Substitutions in an antibody Fv against a Lactobacillaceae phage protein

The starting design was an antibody Fv that sat across helical and strand surfaces of a phage protein from Lactobacillaceae.

Target sequence: MNNETEVSQREMLKIIGIFRKNGFKGEYETFERSKENEGEYFVVVTDENTHIKGLFKANLTDGVVSFQHVLDDHNTVA

Starting design: VH: QVQLVQSGAEVKKPGASVKVSCKAFGYTFTKYNIHWVRQAPGQGLEWVGWINGNSGNTNYAQKFQGRVTMTRDTSISTAYMELSRLRSDDTAVYYCARSVVNMPILLIWGQGTMVTVSS VL: DIQMTQSPSSVSASVGDRVTIACRASESIDNLLNWYQQRPGKAPQLLIYAASFLQSGVPSRFSGSGSGTDFTLTINSLQPEDFATYYCQQADSDPLTFGGGTKLEIK

The two are predicted to dock like this:
């Protein structure tokens, strides 16, 4: 919807690589570029083992992934 | 869990149309594209096109341009593919599959819908 | 359109063998190449995306490599459940295109 946050396929694959290096595996739903911080992305991922959907931050510059919130099926903070 | 459930098998005569449905469960339908891929008996996979679950925008393989229409109903999380002016070489299993927008990795597939076109 | 050429079209192998399947794109697609397994009567299932990333739940005996135009899928220590047809698919541009498939038969 907002082109300012739209993420390219190549960016998505780089981000997925960072998640895998940090030991996260799951179903990736959405990718959005941060409007506030360059190199930072918001990613919705459902954990393959627990099936819990979460919002994560990922930073392409330092390769850090951090959990933010648990989400419901509508991607609202649960 | 996350799944796509397709409508049942169809038998059609040449010149008719068919409309296959693909109902999504367990995820936010409007966050993804739905692709349609077909497979004639004993043959490989052939991409038909995609529809964006949110905008309804489509892109069709040139081979199907003018004969295929993809639509969706966001209120029931369902995508449709309609193929018109059927001919015998349209006989195939038609699959729907989901991808993240801009990342055409087809992770989740429907069970397939057999469409048989016979004189 | 990007044509995907897959070889061999079929292969017969024994449990425990190493099998390699090749896929060639008509122009460079970087690493934007996916591999699918299709068991008889079933929908395809994703094995590998972006040439070398193993999808969740896929056994580690599967691996992928390559970039540009030449790609391989390798199955180390073939198992009976690996009897299936394998397809590559380029994800670089529409129209999405698949290789012709490789049917793997277990001796």
């Amino acid at each position: 919807m907002n082109n300012e946050t739209e993420v390219s396929q190549r960016e998505m694959l780089k981000i997925i690589g960072i998640f895998r290096k940090n030991g996260f595996k799951g179903e990736y739903e959405t990718f959005e570029r941060s409007k506030e911080n360059e190199g930072e992305y918001f990613v919705v991922v459902t954990d393959e083992n627990t099936h819990i959907k979460g919002l994560f931050k990922a930073n392409l510059t330092d390769g850090v992934v951090s959990f933010q919130h648990v989400l419901d099926d509508h991607n609202t903070v649960a | 869990q996350v799944q796509l459930v397709q409508s049942g098998a169809e038998v059609k005569k040449p010149g008719a149309s068919v409309k296959v449905s693909c109902k999504a469960f367990g995820y936010t339908f409007t966050k993804y594209n739905i692709h349609w891929v077909r497979q004639a008996p004993g043959q490989g996979l052939e991409w038909v096109g995609w529809i964006n679950g949110n905008s309804g925008n489509t892109n069709y393989a040139q081979k199907f341009q003018g004969r295929v229409t993809m639509t969706r109903d966001t209120s029931i999380s369902t995508a449709y593919m309609e193929l018109s002016r059927l001919r015998s070489d349209d006989t195939a299993v038609y699959y729907c599959a989901r991808s993240v927008v801009n990342m055409p990795i087809l992770l989740i597939w429907g069970q397939g819908t057999m469409v048989t076109v016979s004189s | 359109d990007i044509q995907m050429t897959q070889s061999p079209s079929s292969v017969s192998a024994s449990v425990g063998d190493r099998v390699t399947i090749a896929c060639r794109a008509s122009e460079s697609i970087d690493n934007l190449l996916n591999w699918y397994q299709q068991r008889p009567g079933k929908a395809p299932q994703l094995l590998i995306y972006a040439a070398s990333f193993l999808q969740s739940g896929v056994p580690s005996r599967f691996s992928g490599s390559g970039s540009g135009t030449d790609f391989t899928l390798t199955i180390n220590s073939l198992q009976p459940e690996d009897f299936a047809t394998y397809y590559c698919q380029q994800a670089d541009s529409d129209p999405l295109t698949f290789g012709g498939g490789t049917k793997l038969e277990i001796k």

No experiment stands behind these structures or binding outcomes; all are predictions. Numbering is sequential along each chain. Antibody residues are labelled heavy or light, and unlabelled residues belong to the target.

The light chain covered target L13 and I16, while heavy V100 and heavy M103 rested against M12 and F31. The first heavy loop lay beside E29 and T30. Salt bridges joined heavy R98 to E27 and light D30 to R10.

The first variant, heavy K31N+Y32F, changed a lysine touching T30 and a tyrosine touching E29. The thing to know about this pair is that it greatly strengthened the predicted interaction. The asparagine hydrogen-bonded to E29 and touched T30, and the phenylalanine stayed against E29. A short hydrogen-bond donor may suit this spot, though neither substitution was tested alone. This became the working design.

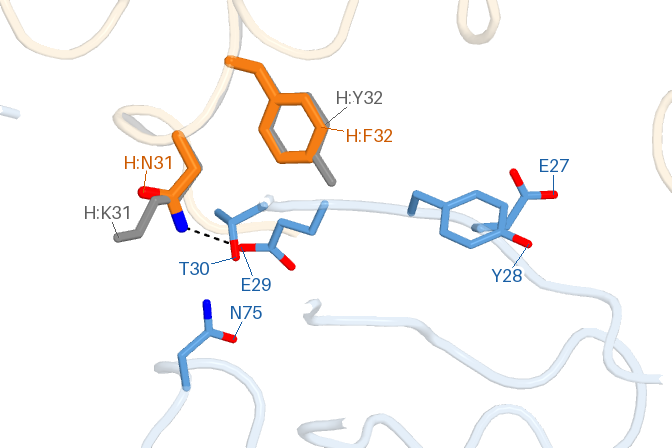
Heavy K31N+Y32F near target E29 and T30, with old side chains gray, new ones orange and target residues blue. Dashes in these pictures mark polar contacts in a single prediction; the text counts only contacts that most of the models share.

Heavy N102S+M103L replaced an asparagine bonded to E6 and a methionine lying against Q9, M12, L13 and I16. The outcome for predicted engagement was a large loss. The complex could not be placed reliably, so no contacts explained why.

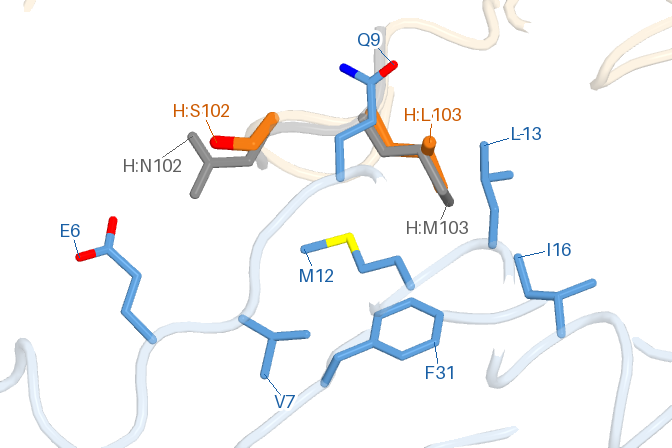
Heavy N102S+M103L near target E6, Q9, M12, L13 and I16.

Heavy V100P+P104K changed the valine against M12 and F31 and a proline grazing Q9. Incorporating both reduced the expected affinity. The lysine's backbone bonded to Q9, but the new proline only brushed Y28 and E29. Losing the valine's hydrophobic packing probably outweighed the added bond.

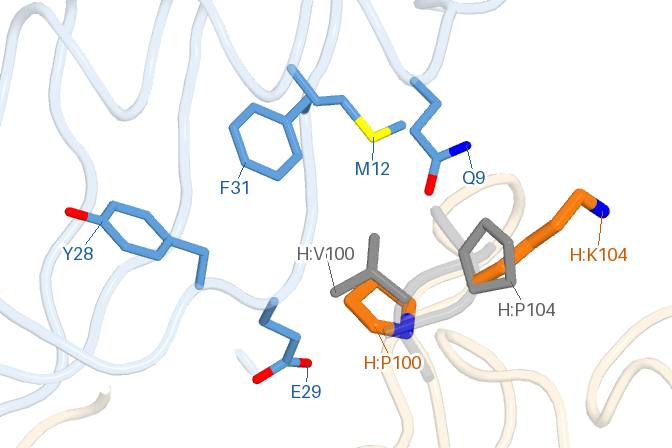
Heavy V100P+P104K near target Q9, M12 and F31.

Heavy F32K + light F53H replaced two rings, the first against E29 and the second across I16, G17 and R20. Per the model, this probably lowered affinity sharply. No dependable binding arrangement emerged, leaving lost aromatic packing as only a possible cause.

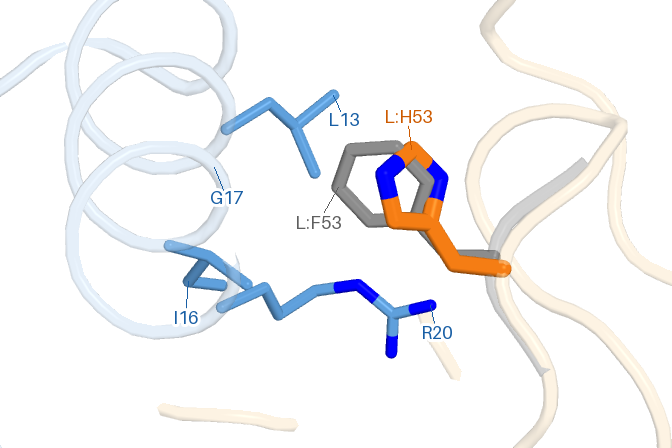
Light F53H, laid onto the earlier design's pose, near target I16, G17 and R20.

Heavy T28S+L107Q altered a threonine bonded to the D73 backbone and a leucine just reaching E27. The pair greatly weakened the predicted interaction. Its placement was too uncertain to show why such modest changes cost so much.

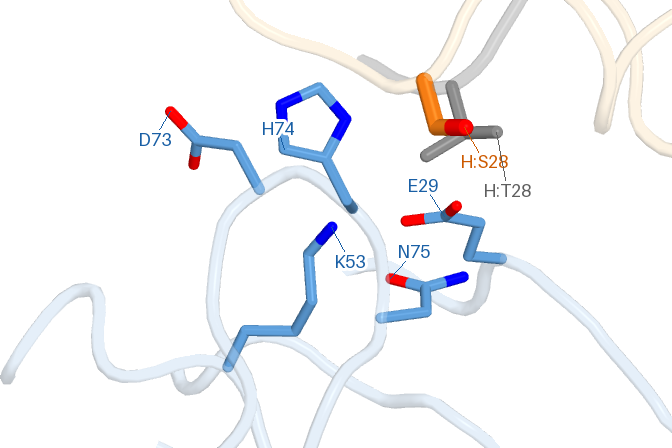
Heavy T28S near target D73, H74 and N75.

Heavy T28V+N31D+V100L changed the hydrogen-bond partners of D73 and E29, along with the valine on M12 and F31. The outcome for modelled engagement was a large loss. Heavy V28, lacking a hydroxyl, rested against H74 and N75, and heavy L100 left the hydrophobic patch for E29. Heavy D31 put a negative charge beside E29, making repulsion one likely contributor.

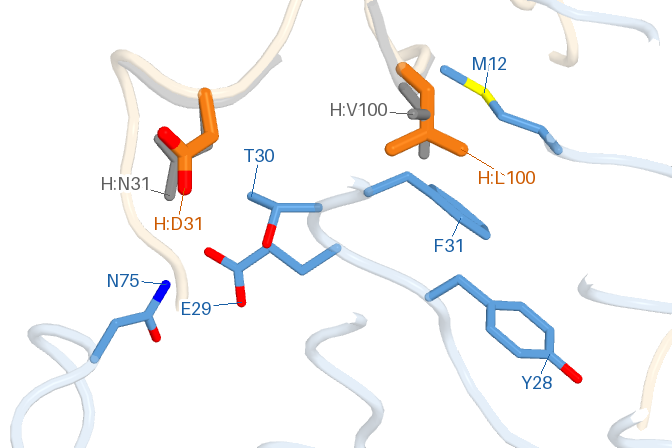
Heavy N31D+V100L near target M12, E29, T30 and F31.

Heavy F32Y+P104K + light F53M changed the ring on E29, the proline near Q9 and the ring spanning I16, G17 and R20. Incorporating them boosted predicted affinity, and this became the working design. The restored tyrosine bonded to the Y28 backbone, while the lysine lay against Q9 and bonded to it through its backbone. Light M53 touched only R20, which gained a hydrogen bond from light Y49. These bonds may have outweighed the lost contacts of heavy T28 with D73 and heavy M103 with L13 and I16.

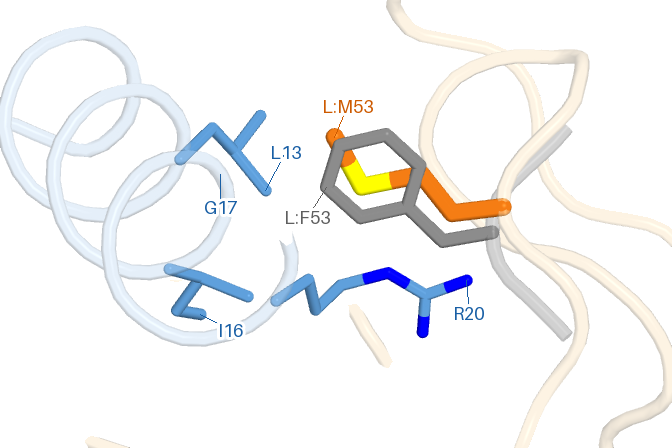
Light F53M near target I16, G17 and R20.

Heavy N31S+Y32N replaced residues bonded to E29 and the Y28 backbone, respectively. Per the model, affinity probably changed little, and the pair was not kept. The serine bonded to E29 and N75, the asparagine reached the E29 backbone, and heavy T28 gained bonds nearby. One polar network apparently stood in for another.

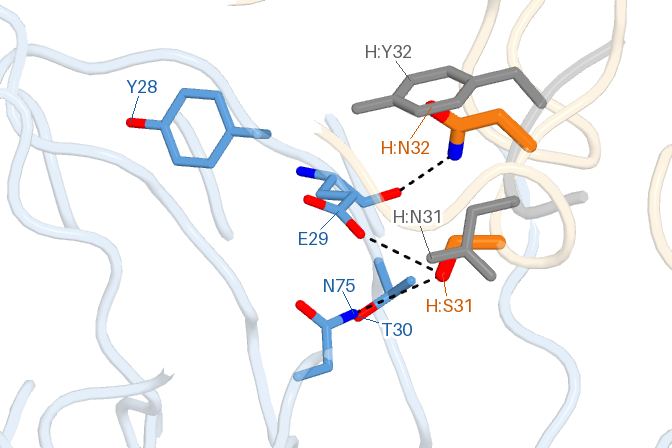
Heavy N31S+Y32N near target Y28, E29 and N75.

Heavy K104V + light L32I changed the lysine against Q9 and a leucine skimming Q9, R10 and L13. The thing to know here is that the predicted interaction weakened. The isoleucine settled against R10 and L13, but the valine kept only the backbone bond to Q9, and heavy Y32 lost its bond to Y28. A short, branched side chain may cover Q9 less well than lysine's long stem.

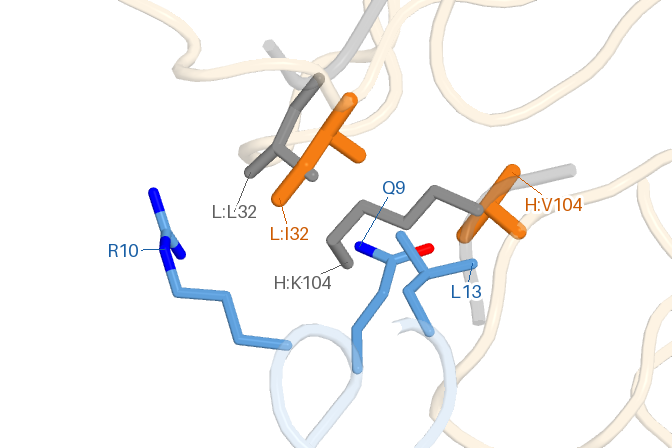
Heavy K104V + light L32I near target Q9, R10 and L13.

Heavy M103L+I108H changed a methionine now touching only M12 and an isoleucine at the edge of E27. The outcome for computed engagement was an improvement, making this the working design. The leucine spanned Q9, M12 and L13, the histidine lay against E27 and hydrogen-bonded to it, and heavy T28 regained D73. Fuller helix coverage and a polar partner for the glutamate may both have helped. Heavy M103L had fared badly alongside heavy N102S, which suggested that the serine or the earlier background had been responsible.

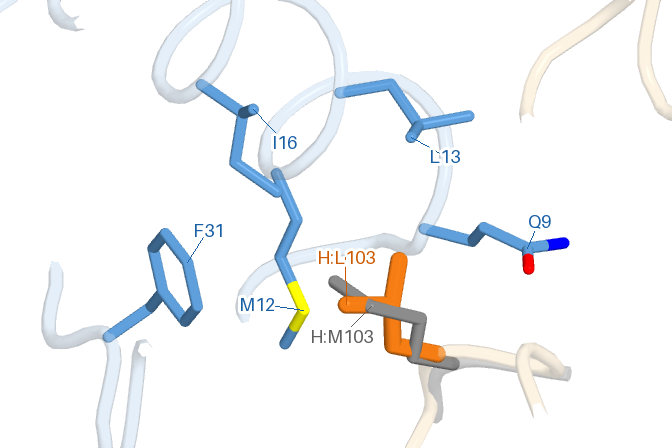
Heavy M103L near target Q9, M12 and L13.

Heavy L107P + light L32I+A91V changed a leucine grazing E27, a leucine against Q9 and an alanine whose backbone bonded to Q9. Incorporating them left expected affinity about the same, and the working design stood. The proline still grazed E27, the isoleucine shifted to R10 and L13, and the valine preserved the backbone bond. Packing gained and lost around the helix seemed to balance.

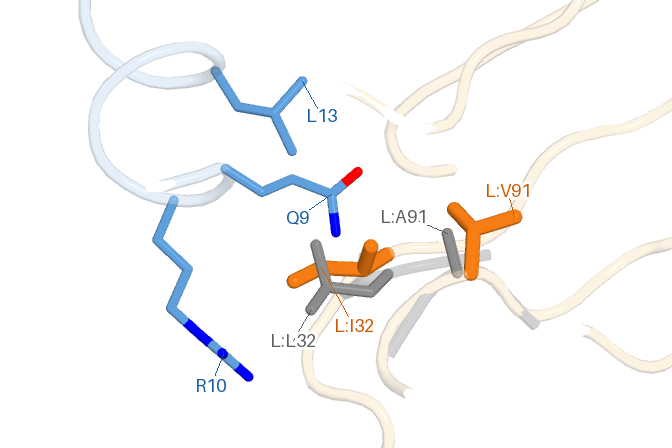
Light L32I+A91V near target Q9, R10 and L13.

Heavy V100I+L103F + light D30L changed the valine on F31, the leucine on Q9, M12 and L13, and the aspartate paired with R10. Per the model, this probably lowered affinity a great deal. Both larger heavy side chains touched more of the target, but light L30 made no lasting contact, and hydrogen bonds to Y28 and R20 disappeared. Extra hydrophobic bulk apparently could not replace those bonds and the salt bridge.

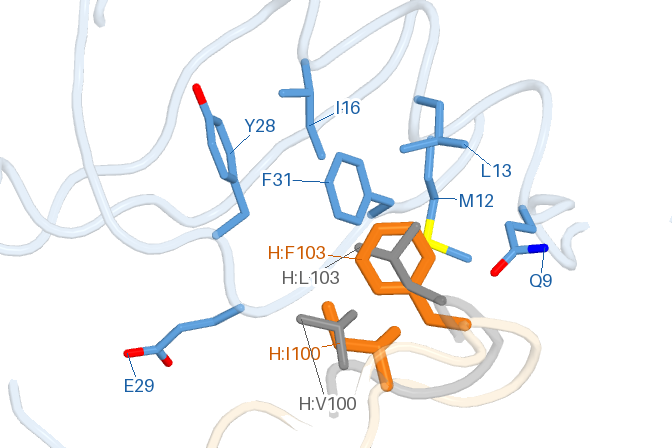
Heavy V100I+L103F near target M12, L13, I16 and F31.

Heavy G53P+V100I+L103M changed a glycine with no stable target contact, plus the same valine and leucine. Together they weakened the predicted interaction. The proline made no lasting contact either, the isoleucine added Y28, and the methionine gave up Q9. Heavy H108 also lost E27 and heavy T28 lost D73, suggesting that the changes disturbed other parts of the fit.

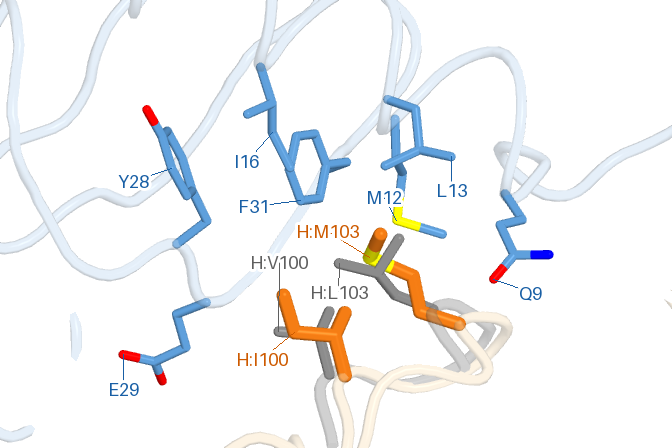
Heavy V100I+L103M near target Q9, M12, Y28 and F31.

Heavy T28E+R98Y replaced the threonine bonded to E29 and D73 and the arginine paired with E27. The outcome for predicted engagement was a loss. The new glutamate bonded to H74 instead, and the tyrosine scarcely reached E27. Removing a positive charge and adding a negative one probably suited this acidic surface poorly.

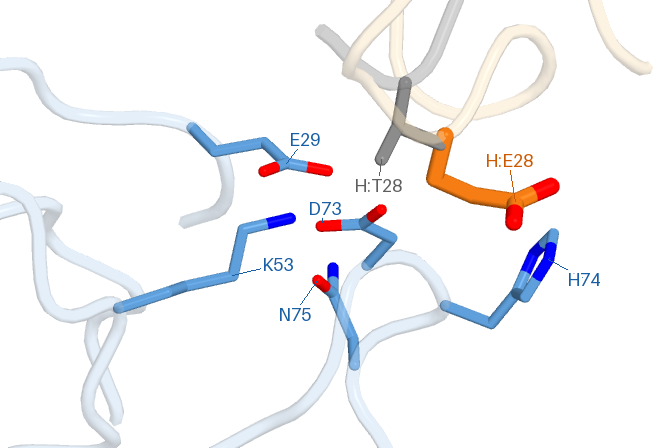
Heavy T28E near target E29, D73 and H74.

Heavy V100I+L103M revisited the valine on F31 and the leucine on Q9, M12 and L13, leaving heavy G53 intact. Incorporating the pair reduced modelled affinity, so the earlier loss had not required the proline. The isoleucine traded F31 for M12 and Y28, and the methionine held only M12. Side-chain shape seemed to matter even among hydrophobic residues.

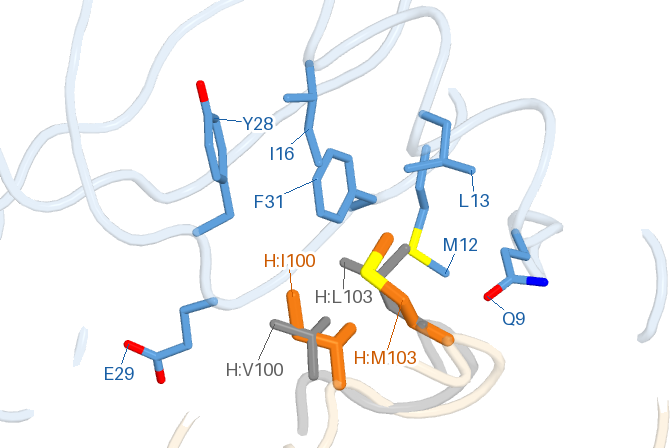
Heavy V100I+L103M near target M12, L13, Y28 and F31.

The best design overall carried heavy K31N+M103L+P104K+I108H + light F53M. It had a confidently modelled interface and was predicted to bind far better than the start.

Final design: VH: QVQLVQSGAEVKKPGASVKVSCKAFGYTFTNYNIHWVRQAPGQGLEWVGWINGNSGNTNYAQKFQGRVTMTRDTSISTAYMELSRLRSDDTAVYYCARSVVNLKILLHWGQGTMVTVSS VL: DIQMTQSPSSVSASVGDRVTIACRASESIDNLLNWYQQRPGKAPQLLIYAASMLQSGVPSRFSGSGSGTDFTLTINSLQPEDFATYYCQQADSDPLTFGGGTKLEIK

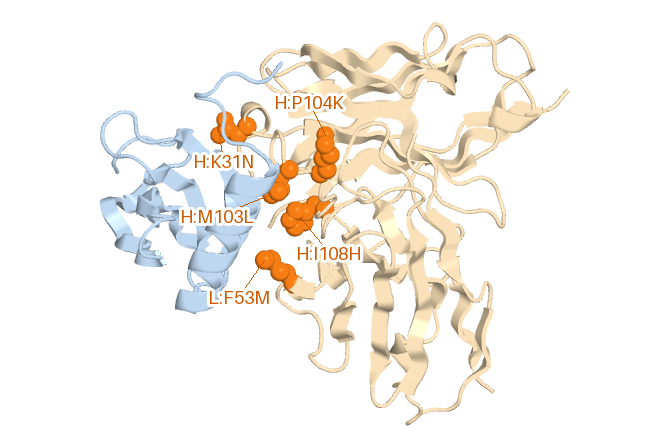
The whole final complex, with the target pale blue, the binder pale orange and side chains that differ from the start as orange spheres.

Along the target's acidic strand and neighbouring loop, the predictions favored hydrogen-bond donors and positive charge: heavy R98 and heavy H108 at E27, heavy T28 at E29 and D73, heavy N31 at E29, and heavy Y32 at the Y28 backbone. Over M12, L13 and F31, they favored the moderate hydrophobic shapes of heavy V100 and heavy L103, with light Y49 covering L13 and I16. Around that patch, they favored heavy K104 against Q9, acidic light D30 opposite R10, and light Y49 and light M53 at R20.

Because substitutions came in groups, individual warnings remained inferences. The predictions argued against negative charge near E29, giving up either salt bridge, and replacing heavy V100 with proline or a larger aliphatic side chain.